Mutating a nanobody against the Orchidvirus HicA-like toxin

The target, a HicA-like toxin from Orchidvirus or possibly one domain of it: MANEPELVILTSSWEHRLKWEKIRSIAFAIGSDKDSGHSIYVTSHDGSDLTINVLTDLELVEKTIKYVHERRIPYQVRFKQ

The starting nanobody: EVQLVESGGGLVQPGGSLTLSCAASGSNYRIEIMAWYRQAPGKKRELVAGIFTGDVTFYMDSVKGRFTISRDNAKNSVYLQMNSLRAEDTAVYYCTAVATSRRTGSSEPYWGQGTLVTVSS

Here is the predicted structure of the unmutated complex.
């Protein structure tokens, strides 16, 4: 949720909670074939990385992009090759 | 199957504008994302701009502020308004879509034939 202290990404299997202040950047990778899922790569200010696999849930990807954009976190969107 | 047809390419002077259009057709699919790629001679194909069904957009850095992507979901169409064109924007522009089959749930990419944009004085 954009107005909460944390970015919450709820997949079918996991809940991921990330404090906005710790997020340096996010990359959204869109799967482009039947064997590729979609991924959210979060880089924290301490240099750590988190990969969130969102399978086929593009609605979750789009919603997350909106929240990240509203918080002015640097982000990129790309298609997986 | 999804078929994509681009239009709107042409010759334009530096500083000029063009609008590219892409219409998607087919049955038993849901389009999740529509996007534009471009490929200049001797270069790799690069993502230019894209738009999700929910109207979230994204752009490569060099076109931000100059290009605007929009869509009409009722017509399964996407548009790329290109302003302040530069010689480096010269390329074949390809419409692409990521679409999910309503029958199988599988997502597949689809590509149009390409439309040439030439920016030259």
């Amino acid at each position: 949720m954009a107005n909460e202290p944390e970015l919450v990404i709820l997949t079918s299997s996991w809940e991921h909670r990330l404090k906005w202040e710790k997020i340096r950047s996010i990359a959204f990778a869109i799967g482009s074939d039947k064997d590729s899922g979609h991924s959210i790569y979060v880089t924290s200010h301490d240099g750590s990385d988190l990969t969130i696999n969102v399978l086929t849930d593009l609605e979750l990807v789009e919603k997350t992009i909106k929240y990240v954009h509203e918080r002015r976190i640097p982000y990129q969107v790309r298609f997986k090759q | 199957e999804v078929q994509l047809v681009e239009s709107g390419g042409g010759l334009v002077q530096p500083g000029g504008s063009l609008t590219l259009s892409c219409a998607a057709s087919g049955s038993n699919y849901r389009i999740e994302i529509m996007a534009w790629y471009r490929q200049a001679p001797g270069k790799k194909r690069e993502l230019v701009a894209g738009i999700f069904t929910g109207d979230v957009t994204f752009y490569m850095d060099s076109v931000k502020g100059r290009f605007t992507i929009s869509r009409d979901n009722a017509k399964n169409s996407v548009y790329l308004q290109m302003n302040s064109l530069r010689a480096e924007d010269t390329a074949v522009y390809y419409c692409t879509a990521v679409a999910t089959s309503r029958r199988t749930g599988s997502s597949e990419p689809y590509w149009g034939q390409g439309t040439l944009v030439t920016v030259s004085s």

The site on the target spans a helical face (Leu58, Val61, Glu62, Ile65, Lys66, His69), strand residues (Ile30, Tyr75, Val77, Phe79) and a polar loop (Ser32, Asp33, Lys34). Numbering is sequential along each chain, following no antibody scheme. Nothing here is measured: structures and binding outcomes alike are computed. Each trial is compared with the parent sequence, meaning the best design so far, and the first parent has no reliable placement on the target.

Trial 1. Problem: What does F52H, in the binder's CDR2 loop, do? Solution: It is predicted to weaken binding. A hydrophobic ring becomes smaller and more polar, but neither design docks reliably, so contacts cannot explain the loss.

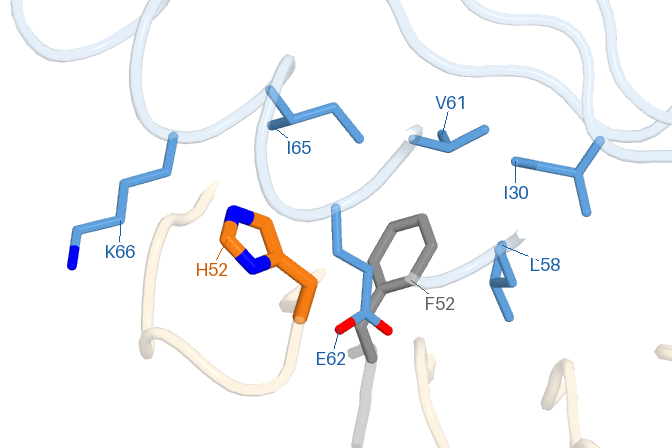
F52H near target Ile30, Val61 and Ile65, with the old side chain gray, the new one orange and target residues blue. Only one of the repeated predictions is pictured each time, with dashes for its possible hydrogen bonds; the text follows the consensus of the predictions, so the two can differ.

Trial 2. Problem: How does F52R+F58I, replacing two CDR2 rings, fare? Solution: Predicted binding is weaker. The binder gains a positive charge and a branched side chain, but its placement stays uncertain, and neither mutation can be blamed individually.

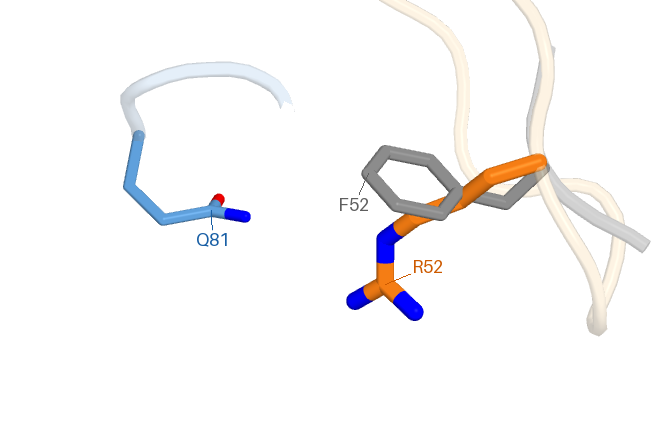
F52R near target Gln81, with the old binder overlaid on the new pose.

Trial 3. Problem: What happens with S107W in CDR3? Solution: Computed binding goes up. The binder now takes a definite position, with its Trp107 against target Asp33, His38 and Leu58. The broad indole ring plausibly gives an unsettled interface some surface to rest on. S107W joins the parent sequence.

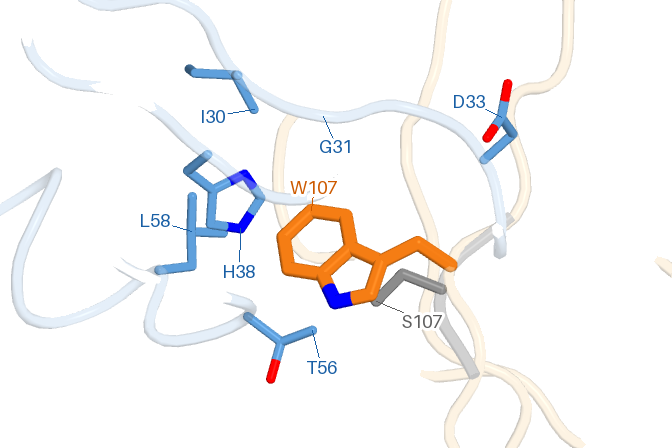
S107W with target Asp33, His38 and Leu58.

Trial 4. Problem: What follows from F52R+G54K, which adds two positive charges to CDR2? Solution: Predicted binding is much weaker. In the parent, binder Phe52 lies against target Leu58, Glu62 and Ile65, while the backbone of binder Gly54 hydrogen-bonds to that glutamate. Despite the negative charge nearby, the variant finds no dependable fit.

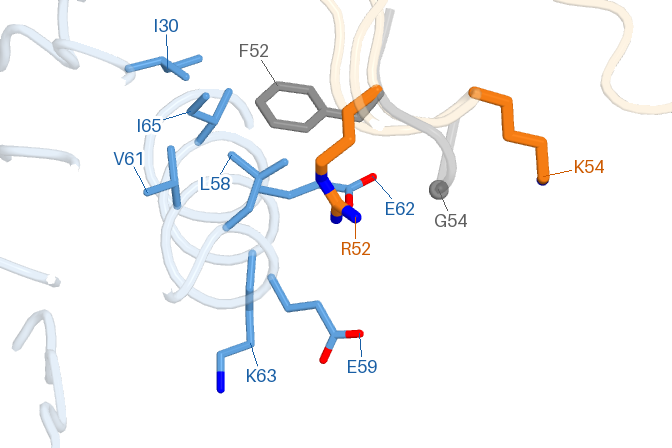
F52R+G54K overlaid on the earlier pose, near target Leu58, Glu62 and Ile65.

Trial 5. Problem: How does F58M in CDR2 affect the design? Solution: It is predicted to weaken binding greatly. Binder Phe58 rests on target Val77, and with methionine the docking becomes uncertain. Both side chains are hydrophobic, so the flat, rigid shape of the ring probably matters.

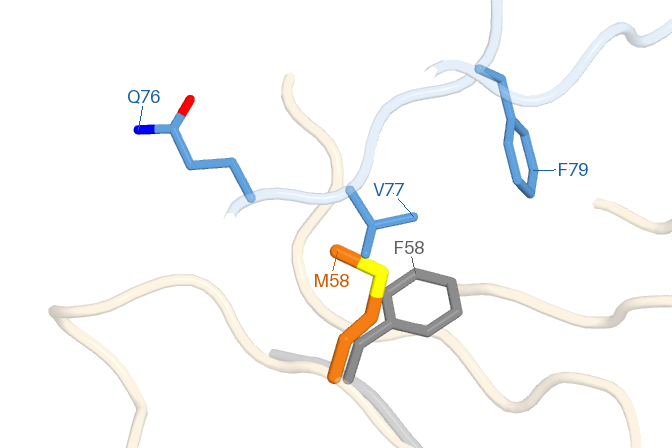
F58M overlaid on the earlier pose, near target Val77 and Phe79.

Trial 6. Problem: What does G54Y do in CDR2? Solution: Computed binding goes down. Binder Gly54 makes a backbone hydrogen bond to target Glu62, whereas the tyrosine variant cannot be placed with confidence. A bulky ring may disturb how the loop meets the helix.

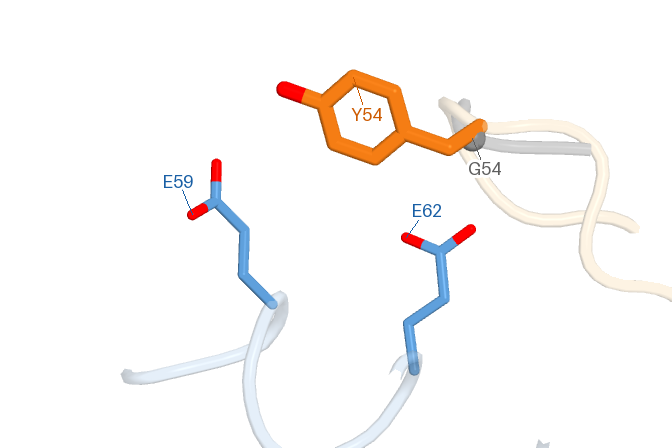
G54Y overlaid on the earlier pose, near target Glu59 and Glu62.

Trial 7. Problem: What about F52I+E108S, spanning CDR2 and CDR3? Solution: Predicted binding is far weaker, and no reliable complex emerges. In the parent, binder Phe52 presses on the target helix, while binder Glu108 only grazes target Ser32. That makes F52I the likelier cause, although this trial cannot separate them.

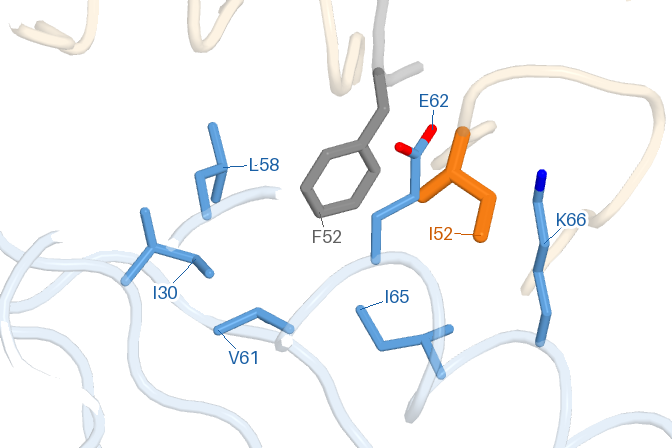
F52I with target Leu58, Glu62 and Ile65.

Trial 8. Problem: How does F52Y, which adds a hydroxyl to the ring, compare? Solution: Computed binding goes down sharply. The fit of binder Phe52 against target Leu58, Glu62 and Ile65 gives way to uncertain docking. The hydroxyl may lack room, or be costly to bury among nonpolar atoms.

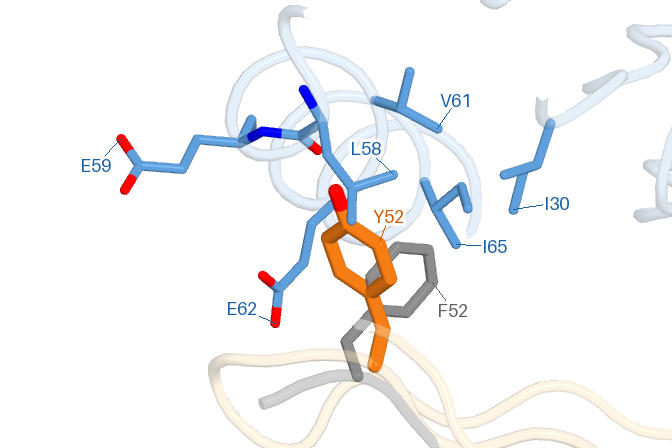
F52Y overlaid on the earlier pose, near target Leu58, Val61 and Ile65.

Trial 9. Problem: What does F52R do alone? Solution: It is predicted to weaken binding severely. The binder again loses its clear placement on the helix, presumably because a flexible, charged chain suits this largely hydrophobic patch poorly. A large loss therefore does not require the G54K of trial 4.

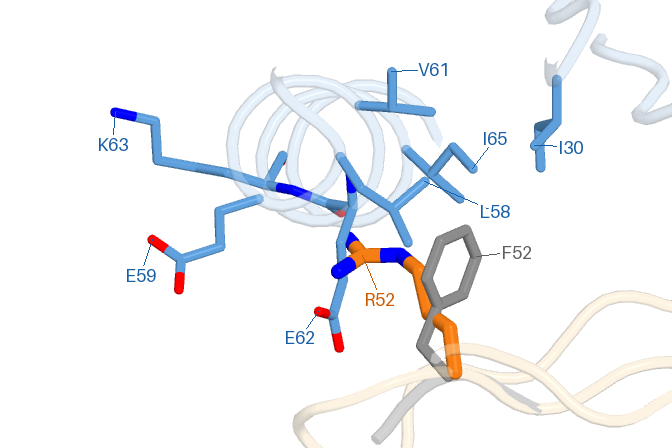
F52R overlaid on the earlier pose, near target Leu58, Glu62 and Ile65.

Trial 10. Problem: What does F52I do alone? Solution: Predicted binding is much weaker, even without E108S. Isoleucine is hydrophobic, yet the variant has no trustworthy contacts to replace those of the ring. Together with trial 8, this suggests that the target helix favors both the shape and the nonpolar character of phenylalanine.

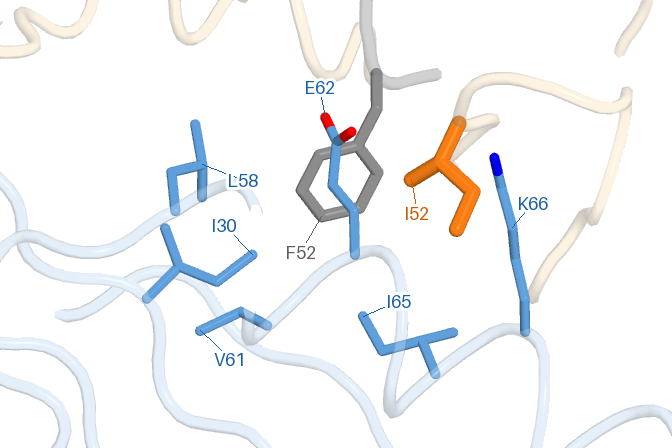
F52I with target Ile30, Val61 and Ile65.

Trial 11. Problem: How does P109Q in CDR3 fare? Solution: It is predicted to strengthen binding. Binder Pro109 sits against target Ser32, whereas the glutamine reaches target Phe79, and binder Trp107 gains contact with target Lys34. A longer side chain and a freer backbone may help CDR3 settle. The parent sequence now carries S107W+P109Q.

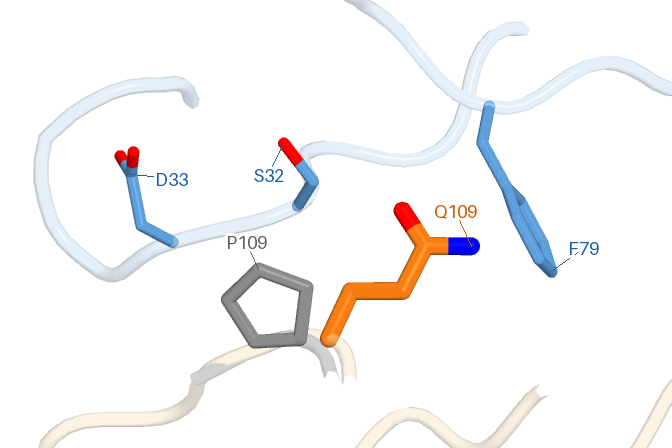
P109Q with target Ser32, Asp33 and Phe79.

Trial 12. Problem: What does G54Y do in this parent? Solution: Predicted binding is weaker. Binder Tyr54 keeps the backbone hydrogen bond to target Glu62 and lies against target Glu59 and Glu62, while binder Phe52 reaches target Val61. These added contacts do not explain the decline.

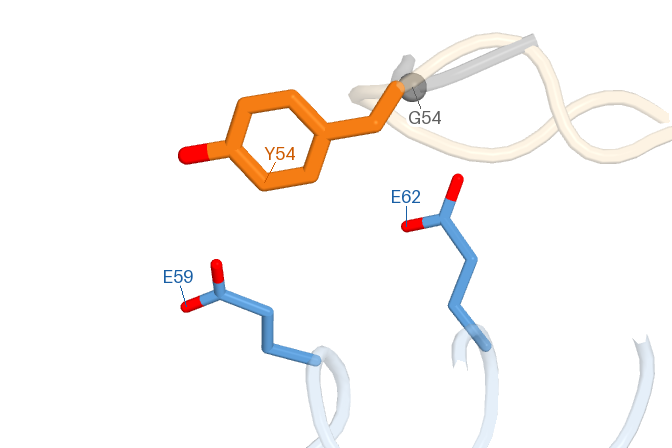
G54Y with target Glu59 and Glu62.

Trial 13. Problem: What comes of V56W+F58W in CDR2? Solution: Computed binding goes down steeply. In the parent, binder Val56 touches target Glu62 and Ile65, and binder Phe58 touches target Val77. With two tryptophans the docking is unreliable, perhaps through crowding, though either mutation could be responsible.

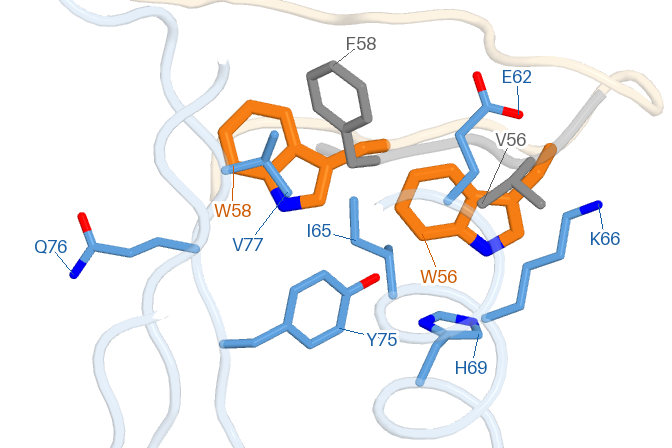
V56W+F58W with target Glu62, Ile65, Tyr75 and Val77.

Trial 14. Problem: What comes of G54V+T57P in the same loop? Solution: Predicted binding is stronger. Binder Val54 trades glycine's backbone hydrogen bond for packing against target Glu62 and Lys66. Where binder Thr57 only brushes target Ile65 and Tyr75, the proline makes a backbone hydrogen bond to that tyrosine. Binder Phe52 leaves target Leu58 and gains Val61 and Val77; target Glu62 loses contact with binder Val56 and now lies near the like charge of binder Glu32. Proline may stiffen the loop in a useful shape, but neither mutation is tested alone. Both join the parent sequence.

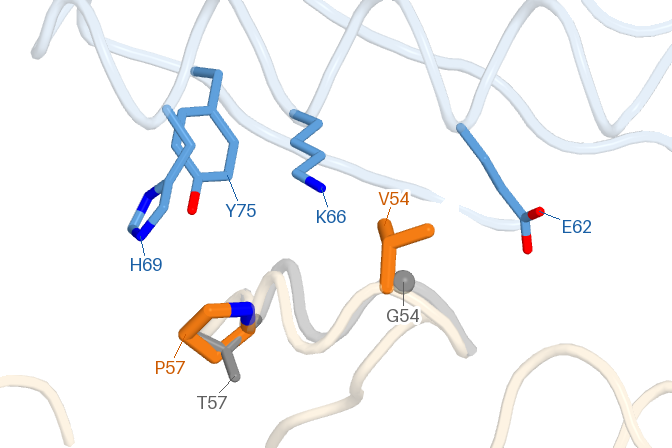
G54V+T57P near target Glu62, Lys66 and Tyr75, with the old binder overlaid on the new pose.

Trial 15. Problem: How does Q109D in CDR3 affect the design? Solution: It is predicted to weaken binding greatly. Binder Gln109 only skims target Ser32 and Phe79 in this parent, yet the aspartate variant has no clear placement. Such light contacts explain little, though a negative charge beside the target's ring may be costly.

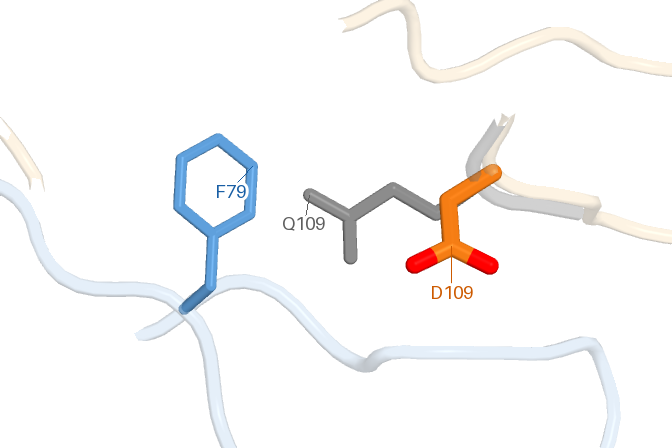
Q109D overlaid on the earlier pose, near target Phe79.

Trial 16. Problem: What happens when W107S returns serine to CDR3? Solution: Computed binding goes up. Binder Trp107 covers target Gly31 through Lys34 and His38, whereas the serine makes a main-chain hydrogen bond with the backbone of target Lys34. Binder Thr53 and Val54 also gain backbone hydrogen bonds to target Glu62, and the threonine packs against it. The tryptophan that helps in trial 3 may now prevent a closer fit, given the intervening mutations. Serine is carried forward.

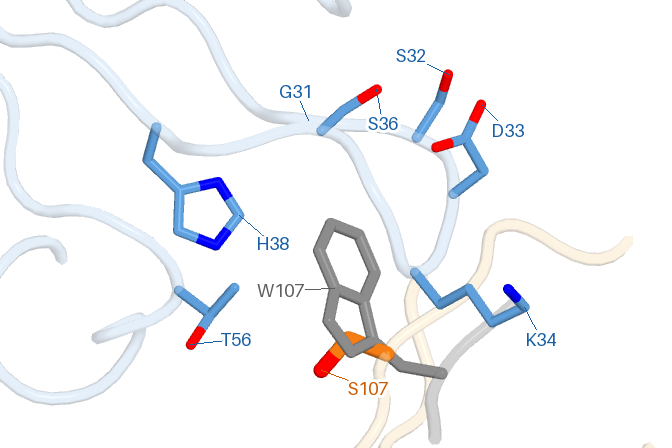
W107S with target Ser32, Asp33, Lys34 and His38.

Trial 17. Problem: How does Q109Y in CDR3 compare? Solution: Predicted binding is far weaker. Binder Gln109 now pairs backbone to backbone with target Ser32 and rests against it and target Phe79. Tyrosine keeps that packing, but loses the pairing and instead touches and hydrogen-bonds to target Gly31. Binder Val56 gains target Lys66, but binder Phe52 loses target Ile30, binder Val98 loses target Phe79, and binder Val54 loses its bond to target Glu62. Accommodating the ring seems to loosen the wider interface.

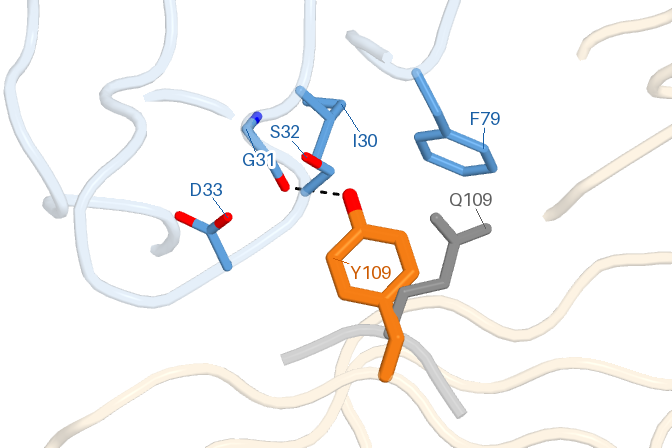
Q109Y with target Gly31, Ser32 and Phe79.

Trial 18. Problem: What does I33F do in CDR1? Solution: Computed binding goes down sharply. Binder Ile33 nestles against target Ile30 and Phe79, but with phenylalanine the binder shifts, and this residue meets target Leu58 and makes a backbone hydrogen bond to target Glu62. Binder Ala35 and Tyr37 both leave target Phe79. New contacts, including a salt bridge from binder Glu32 to target Lys66, apparently cannot make up for the disrupted hydrophobic cluster.

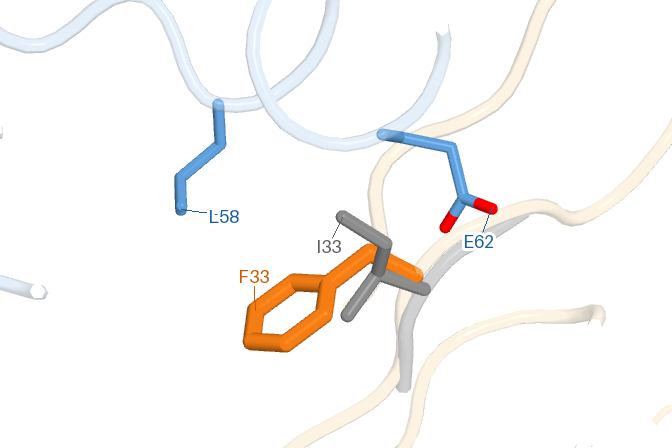
I33F near target Leu58 and Glu62, with the old binder overlaid on the new pose.

Trial 19. Problem: What follows from F52K+F58R in CDR2? Solution: The pair is predicted to weaken binding severely. In the parent, binder Phe52 contacts target Ile30, Val61, Glu62, Ile65 and Val77, while binder Phe58 covers target Val77 and Phe79. The variant has no dependable fit, probably because charged chains match this mostly nonpolar surface poorly.

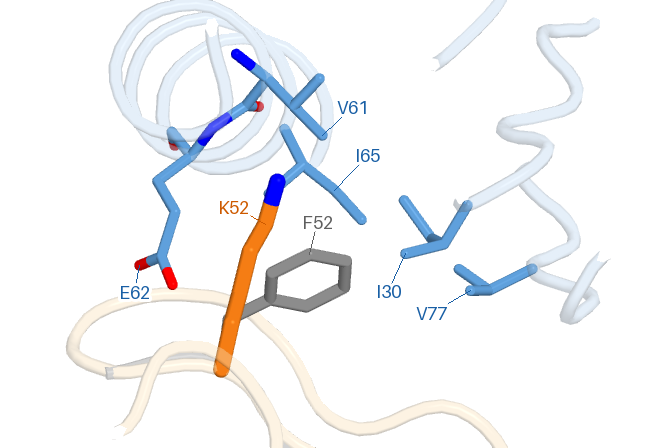
F52K overlaid on the earlier pose, near target Ile30, Val61, Ile65 and Val77.

The best design overall is the variant from trial 16: EVQLVESGGGLVQPGGSLTLSCAASGSNYRIEIMAWYRQAPGKKRELVAGIFTVDVPFYMDSVKGRFTISRDNAKNSVYLQMNSLRAEDTAVYYCTAVATSRRTGSSEQYWGQGTLVTVSS

It differs from the start by G54V+T57P+P109Q, with far stronger predicted binding and a confidently modelled interface.

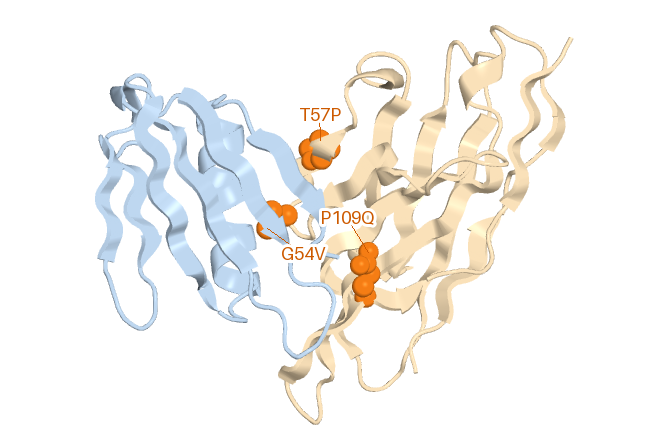
The final complex, with the target pale blue, the binder pale orange and the side chains of G54V+T57P+P109Q as orange spheres.

The predictions favor a binder that covers this target's hydrophobic surface with closely fitting side chains. Phenylalanine at binder position 52 bridges the helix and strands, and another at 58 covers target Val77 and Phe79. Binder Ile33, Ala35, Tyr37, Leu47 and Val98 complete the cluster around target Phe79, while binder Val56 meets target Ile65, His69 and Tyr75.

Around that core, the predictions favor backbone hydrogen bonds: binder Thr53 and Val54 to target Glu62, binder Pro57 to target Tyr75, and binder Ser107 and Gln109 to target Lys34 and Ser32. Neutral glutamine suits binder position 109, and a small serine suits 107 once the other mutations are present. On the binder, they disfavor replacing Phe52 or Phe58 even with similar residues, enlarging Ile33 to phenylalanine, placing tyrosine at 54, and placing aspartate or tyrosine at 109.